# A nanobody against an RNA polymerase alpha C-terminal domain protein

The starting design is a nanobody (VHH) that sits against a largely helical surface, touching it with all three CDR loops and part of its framework. Its target is a DNA-directed RNA polymerase subunit alpha C-terminal domain-containing protein from Caballeronia, of which the sequence here may be a single domain.

Target sequence: MTSEKRNYARPTRASLHLSKRVCTALDRAGLRTVDQIVTRSPRALLRSAGLGHRSVLEIEVALALFGLTLSSTEDEPNEQDR

Starting nanobody: QVQLQESGGGLVQAGGSLRLSCAASGNISSIVVTGWYRQAPGKEREFVASIASSGRTRYADSVKGRFTISRDNAKNTVYLQMNSLKPEDTAVYYCAVALLRGLYEPGLTTYWGQGTQVTVSS

Predicted starting complex, target first:
Amino acid sequence: MTSEKRNYARPTRASLHLSKRVCTALDRAGLRTVDQIVTRSPRALLRSAGLGHRSVLEIEVALALFGLTLSSTEDEPNEQDR
Amino acid sequence: QVQLQESGGGLVQAGGSLRLSCAASGNISSIVVTGWYRQAPGKEREFVASIASSGRTRYADSVKGRFTISRDNAKNTVYLQMNSLKPEDTAVYYCAVALLRGLYEPGLTTYWGQGTQVTVSS
């Protein structure tokens, strides 16, 4: 869910208190902010190097604590498929 | 599936207190986060507070220091203790739970309660 239209003040990624392993993988994927992270679906994150099922669950639970969710839609198909 | 029963809403004077309850039943072992949300007339639903199965909590800035979320595992019930209530807290309050989808599917599914009215008079 990407429905934070009225409360645009997002927590920082640091505020999610994600493990160092997950933060390293997010950096490599270019997902440095909560705004960037929430544009991805769970399946899209699983395709990123270093992000397995447990890492994606960690992200989802941390976001859910702030009332946020990952995207329900996949990334744009006309981009580089990697 | 999960069923949620909210209770504890009502009318209270400014400065007063209420405790909301969200009792969960059904397939509750998959719940990873329970949260409270609220919606005032003419406004979008907003986050209030949440508690993870680990016990980690979060609060919206507007309620920090006044509201406390807690969980009674024996009753499968999450509480929202609301102190120092203001007219601005008037809203329908919703309980929501985030659940694991299943063994083979990443993502969380959210179930919502029906809502309970909180009205804070000046």

Residues are numbered sequentially along each chain, without an antibody numbering scheme. All structures and binding effects described here come from computation rather than experiment.

In CDR1, V32 and V33 rest on the target's V61, and V33 also reaches A64. In CDR2, S50, A52, R56 and R58 gather around the target's L65, whose backbone forms a hydrogen bond with S50. R56 also hydrogen-bonds to the target's H17 and to the backbone of S15 and L16. Framework residue F47 lies along the target's L65, F66 and G67, and framework Y37 also meets G67.

In CDR3, L100 touches the target's L57, E105 forms a salt bridge with R43, and P106 lies against P42 and L46. The backbone of the binder's G107 and L108 hydrogen-bonds to the target's E60. This design is the first baseline. Each new design is made from the current baseline and compared with it, and replaces it only if it fares better.

## The CDR3 and CDR2 contacts

P106Q is predicted to impair binding severely. The proline lies against the target's P42 and L46, whereas the glutamine design has no reliable placement. Proline both restricts a loop's backbone and offers a compact nonpolar surface, and a flexible, polar glutamine may give up both advantages.

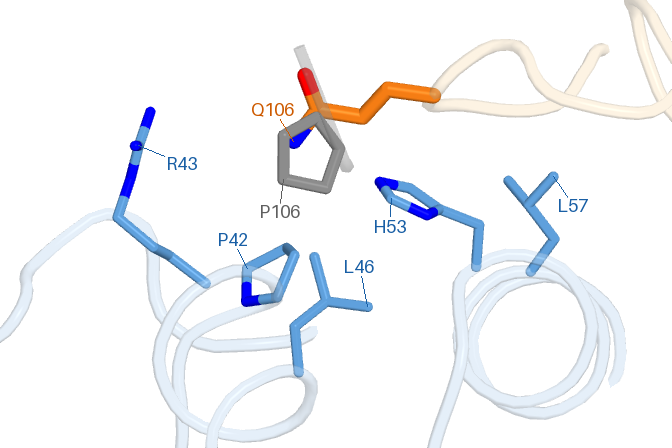
P106Q is shown with the old side chain in gray, the new one in orange and the target's P42, R43, L46, H53 and L57 in blue. Only one of the repeated predictions is pictured each time, with dashes for its possible hydrogen bonds; a bond that most other predictions lack is treated as absent in the text.

With R56K + E105Y, the modelled interface deteriorates. In the baseline, R56 hydrogen-bonds to the target's S15 to H17 stretch and E105 pairs with the target's R43; the new contacts are uncertain. Lysine keeps the positive charge but lacks arginine's broad array of donors, while tyrosine cannot form the salt bridge. Either change could be responsible.

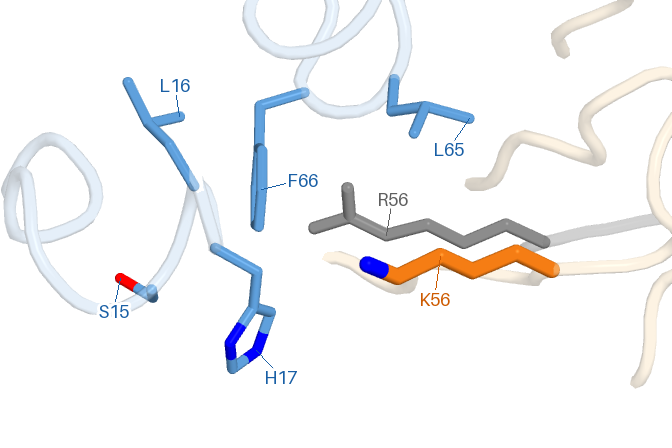
R56K is shown beside the target's S15, L16, H17, L65 and F66.

R56K + G107L makes the modelled interface deteriorate sharply, and no dependable pose emerges. Besides replacing the same arginine, this design adds a side chain where the glycine backbone bonds to the target's E60. Leucine may crowd that approach or bend the loop differently, though its effect cannot be separated from that of R56K.

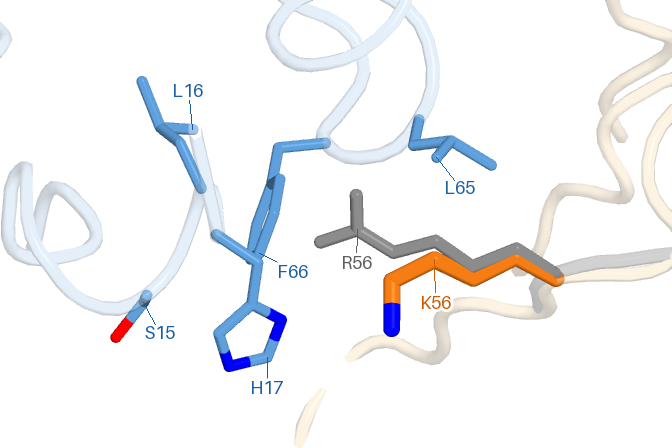
R56K is laid onto the baseline pose, near the target's S15, L16, H17, L65 and F66.

S50V + L100I is predicted to impair binding. V50 still touches the target's L65 but has no hydroxyl to bond to its backbone, and the binder's R58 forms such a bond instead. I100 stays on the target's L57. Elsewhere, the binder's Y37 leaves G67, F47 leaves L65, and R56 loses its hydrogen bond to H17. A disturbed fit around position 50 is a plausible cause, but the isoleucine may contribute.

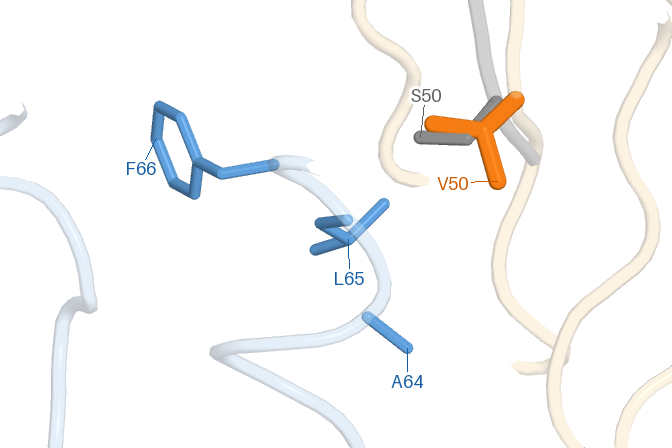
S50V is shown with the target's A64, L65 and F66.

For S50W + L100F, the modelled interface deteriorates greatly. Aromatic rings replace the serine bonded to the target's L65 and the leucine resting on L57, and the nanobody can no longer be placed with confidence. Excess bulk at either site is a reasonable inference, along with the loss of the serine hydroxyl.

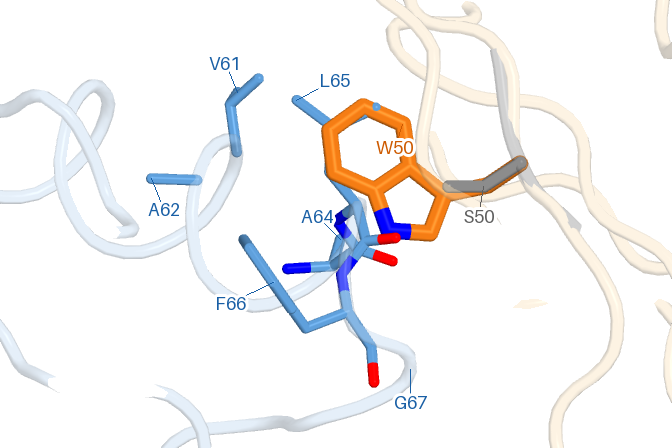
S50W is laid onto the baseline pose among the target's V61, A62, A64, L65, F66 and G67.

The pair P106M + L108T is predicted to impair binding. It removes the proline ring from the target's P42 and L46 and shortens the side chain lying on E60. Threonine could in principle keep the backbone hydrogen bond to E60, but the model is too uncertain to show whether it does. Either change might alter the shape of CDR3.

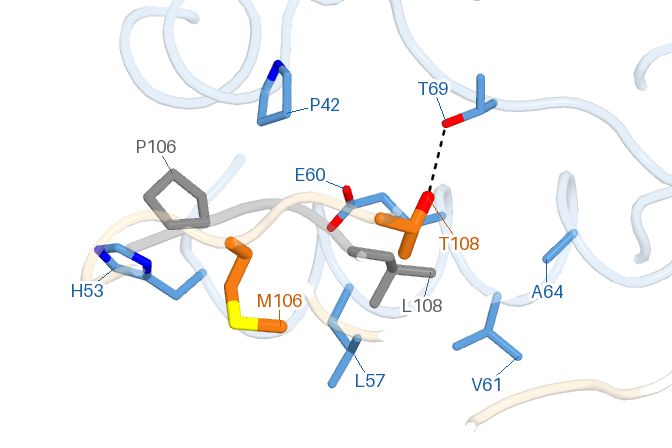
P106M + L108T is shown with target residues including P42, H53, L57, E60, V61 and A64.

## Around the target's V61, A64 and L65

V33A is predicted to impair binding greatly. The valine spans the target's V61 and A64, and with alanine there is no trustworthy pose. Because the change only removes two methyl groups, it suggests that filling this small hydrophobic space matters a great deal.

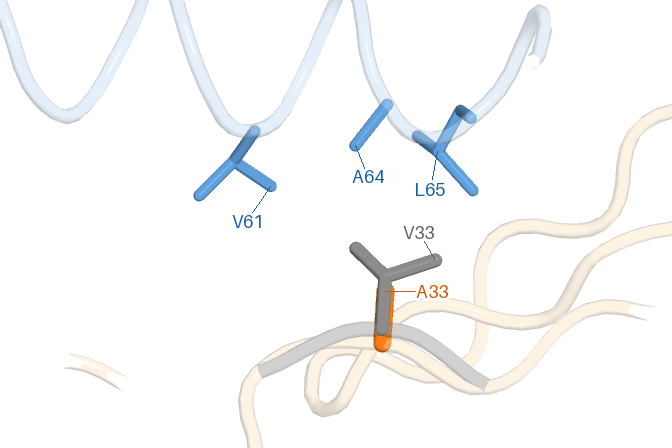
V33A is laid onto the baseline pose beside the target's V61, A64 and L65.

With A52D + G107T, the modelled interface deteriorates severely. In the baseline, A52 touches the target's L65 and the G107 backbone bonds to E60; where their replacements sit is unresolved. A carboxylate pressed against leucine would lose water without gaining a polar partner, and a branched threonine could strain the loop. Either or both may apply.

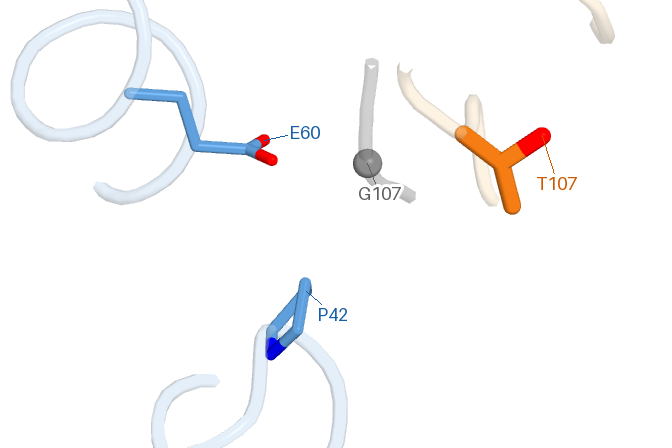
G107T is laid onto the baseline pose near the target's P42 and E60.

V33Y is predicted to impair binding by a wide margin. A large phenolic ring replaces the valine on the target's V61 and A64, and no convincing arrangement results. Together with the alanine design, this suggests a site with narrow limits on size in both directions. The starting design remains the baseline.

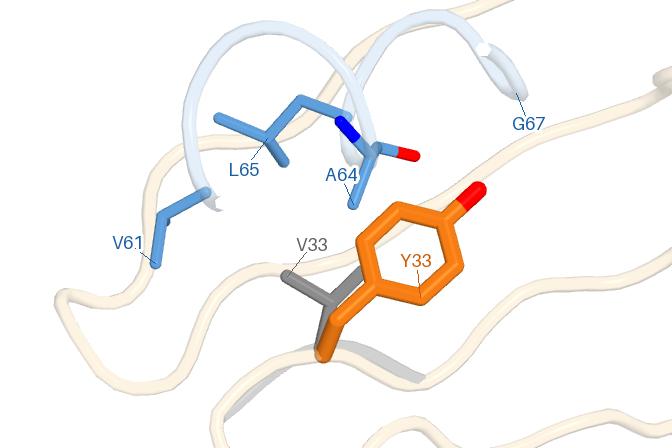
V33Y is laid onto the baseline pose with the target's V61, A64, L65 and G67.

## Along the target's helix from L57 to F66

With L100V, the modelled interface improves. Valine touches the target's L57 just as leucine does, so the contacts alone do not explain the gain. A shorter side chain with fewer conformations may settle more easily there. L100V is carried forward in the new baseline.

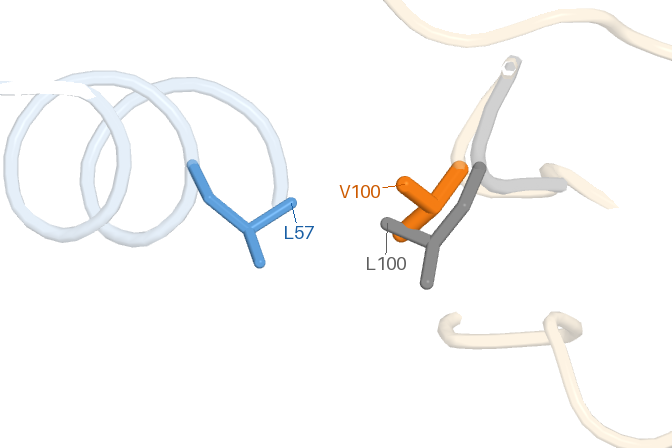
L100V is shown against the target's L57.

V33F + P106M is predicted to impair binding severely. The nanobody adopts a different pose, in which F33 keeps the target's V61 but loses A64, and M106 keeps P42 but loses L46. The larger side chains may not fit the original arrangement, although the shift cannot be assigned to either alone.

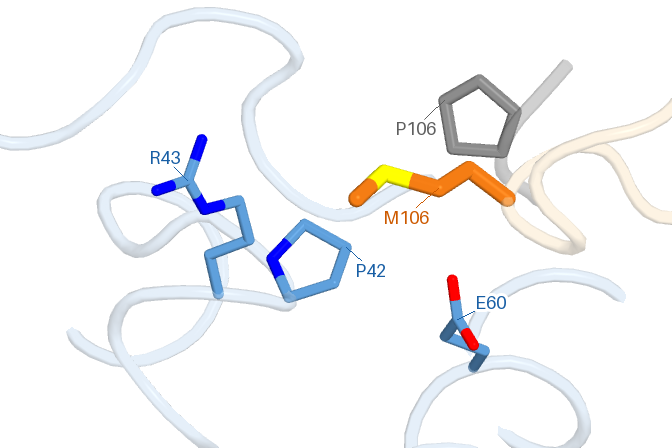
P106M is shown near the target's P42, R43 and E60, with the baseline binder laid onto the new pose.

R58K leaves the modelled interface essentially unchanged. Lysine lies against the target's L65 and F66 as arginine does, which suggests that a long side chain serves here without needing a guanidinium group. The change is not kept, and the baseline retains R58.

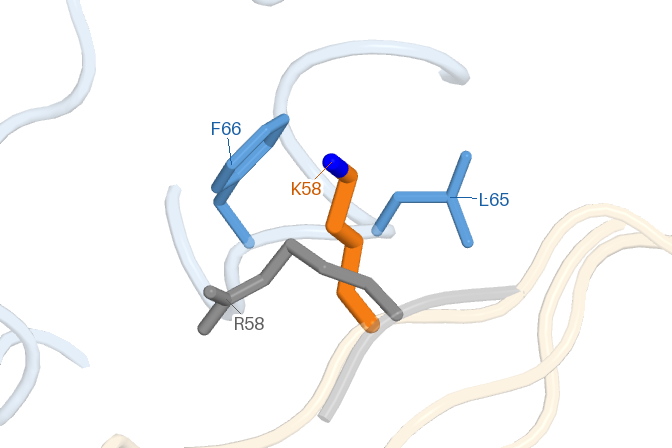
R58K is shown beside the target's L65 and F66.

Under V33L + R56L, the modelled interface deteriorates sharply, leaving the pose in doubt. Leucine at 56 cannot reproduce arginine's side-chain hydrogen bonds to the backbone of the target's S15 and L16. At 33 it puts a longer, differently branched group where valine meets the target's V61 and A64. Both are plausible costs.

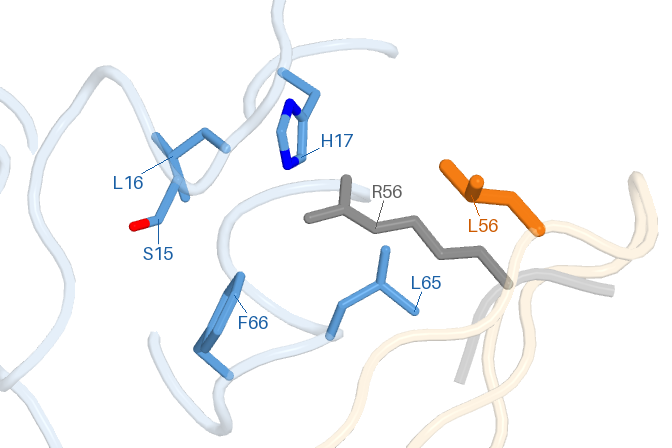
R56L is shown with the target's S15, L16, H17, L65 and F66.

V32Y is predicted to impair binding greatly. The baseline valine shares the target's V61 with its neighbour V33, while the tyrosine's contacts cannot be read reliably. This part of CDR1 may lie too close to the helix to accommodate a ring.

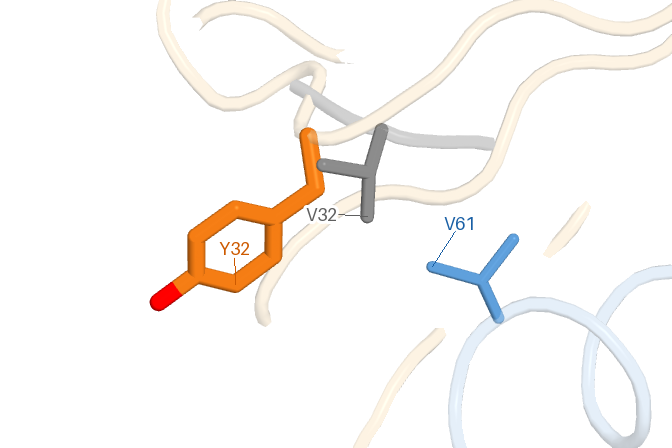
V32Y is shown next to the target's V61.

## The loops facing the target's H53 to A64

V100D + R101N is predicted to improve binding. D100 still touches the target's L57, and position 101 has no steady contact before or after. The differences appear elsewhere: framework E44 gains contact and a salt bridge with the target's R6, and the binder's L103 settles against H53. Meanwhile, P106 leaves the target's P42 and G107 loses its backbone bond to E60.

The pair makes CDR3 more negative, which could suit an arginine-rich target or shift the loop's position. Neither change is tested alone, so neither can take the credit. Both are carried forward in the new baseline.

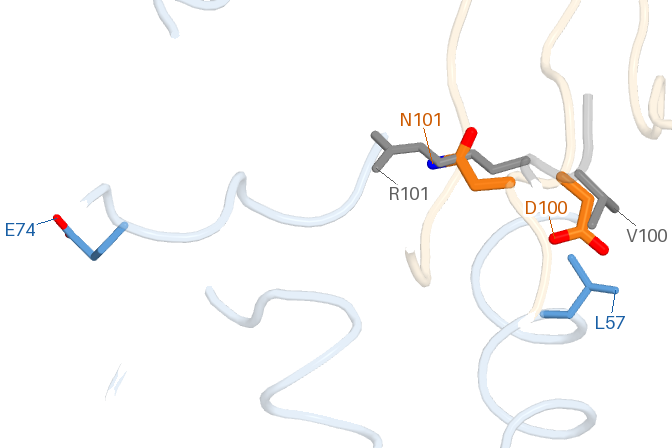
V100D + R101N is shown with the target's L57 and E74.

With L103M + L108M, the modelled interface deteriorates. M103 only grazes the target's H53, on which the leucine rests. M108 keeps both the contact and the backbone bond with E60 and also reaches L57, while framework Y37 gains contact with the target's G67. The looser fit at H53 or methionine's greater flexibility may outweigh these additions.

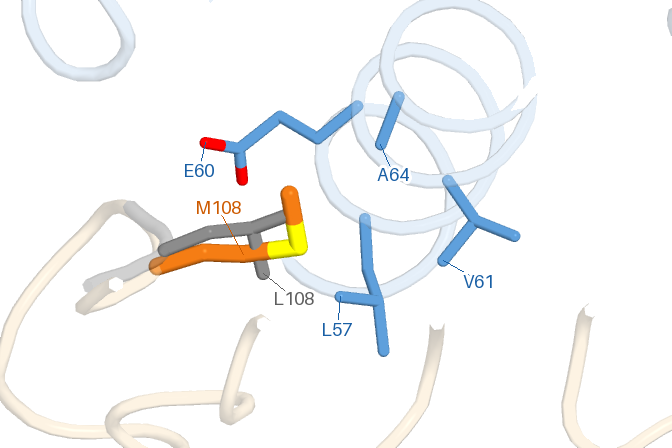
L108M is shown among the target's L57, E60, V61 and A64.

L108Y makes the modelled interface deteriorate greatly. Leucine lies on the target's E60 while its backbone bonds to that residue, and the tyrosine design has no well-defined pose. A rigid ring may keep the backbone from approaching closely enough.

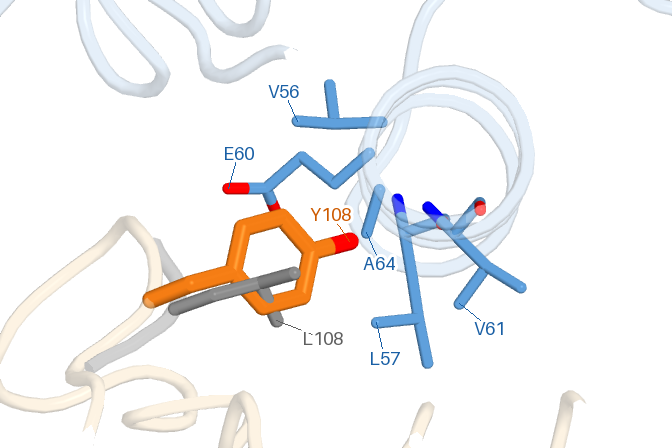
L108Y is laid onto the baseline pose beside the target's V56, L57, E60, V61 and A64.

V33I is predicted to impair binding severely. Isoleucine keeps the target's V61 and A64 and adds L65, but framework E44 loses its contact and salt bridge with the target's R6. One extra carbon may be enough to nudge the nanobody and break an interaction elsewhere. An added local contact does not guarantee a better overall fit.

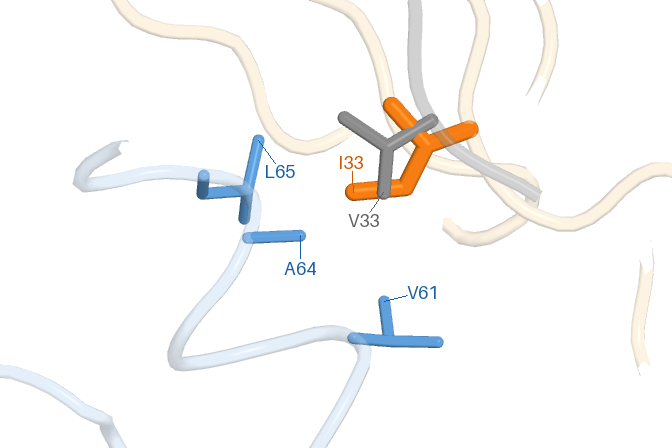
V33I is shown with the target's V61, A64 and L65.

For G107S + L108W, the modelled interface deteriorates sharply. In the baseline, G107 only brushes the target's P42 and E60, while L108 lies on E60 and bonds to it through its backbone. The new residues cannot be located with confidence. Tryptophan may be too bulky, as tyrosine seems to be, and serine may restrict a turn that glycine allows.

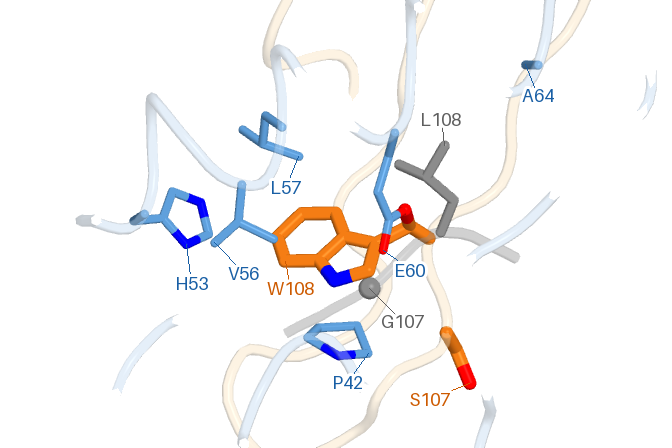
G107S + L108W is shown with the target's P42, H53, V56, L57, E60 and A64.

## The whole interface

The best design overall is the baseline produced by V100D + R101N, which differs from the start by L100D + R101N. It is predicted to improve binding greatly over the starting design, although confidence in its modelled interface is only moderate.

Final nanobody: QVQLQESGGGLVQAGGSLRLSCAASGNISSIVVTGWYRQAPGKEREFVASIASSGRTRYADSVKGRFTISRDNAKNTVYLQMNSLKPEDTAVYYCAVALDNGLYEPGLTTYWGQGTQVTVSS

CDR1 and CDR2 keep their original partners, while the CDR3 contacts are rearranged. The backbone of the binder's Y104 hydrogen-bonds to the target's R43, L103 meets H53, and P106 lies against R43, L46 and H53. The E105 salt bridge and the Y37 and F47 contacts are no longer among the steady interactions, and the framework instead meets the target's R6 through E44.

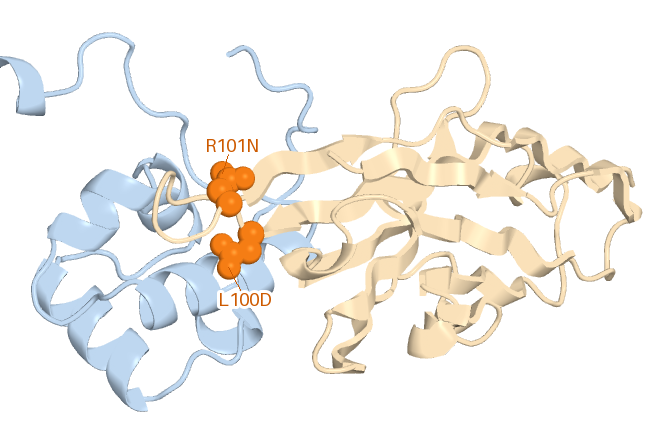
The final complex is shown with the target in pale blue, the binder in pale orange and the side chains of L100D + R101N as orange spheres.

## What this target wants from a binder

The predictions favor compact hydrophobic side chains against the target's V61 and A64. Valine at binder position 33 is the clearest preference, since alanine, isoleucine and tyrosine each cause a large deterioration on their own. At 32, valine is strongly preferred to tyrosine.

Around the target's L65, the favored designs keep a small hydrogen-bonding S50, a small nonpolar A52, and R56 reaching to the target's S15 to H17 stretch. The evidence for these comes only from paired changes. Position 58 accepts either arginine or lysine.

In CDR3, the predictions favor a short side chain at 100 beside the target's L57, with aspartate faring best in the company of N101. They also favor proline at 106 and leucine at 108, whose backbone bonds to the target's E60. Paired changes give more tentative support to L103 and G107, and the best model uses an acidic framework residue, E44, opposite the target's R6.

The changes to avoid, on these predictions, are any resizing of V33, aromatic bulk at 32 or 108, and replacement of P106. Designs that give up the hydrogen-bonding side chains of S50 or R56 also fare poorly.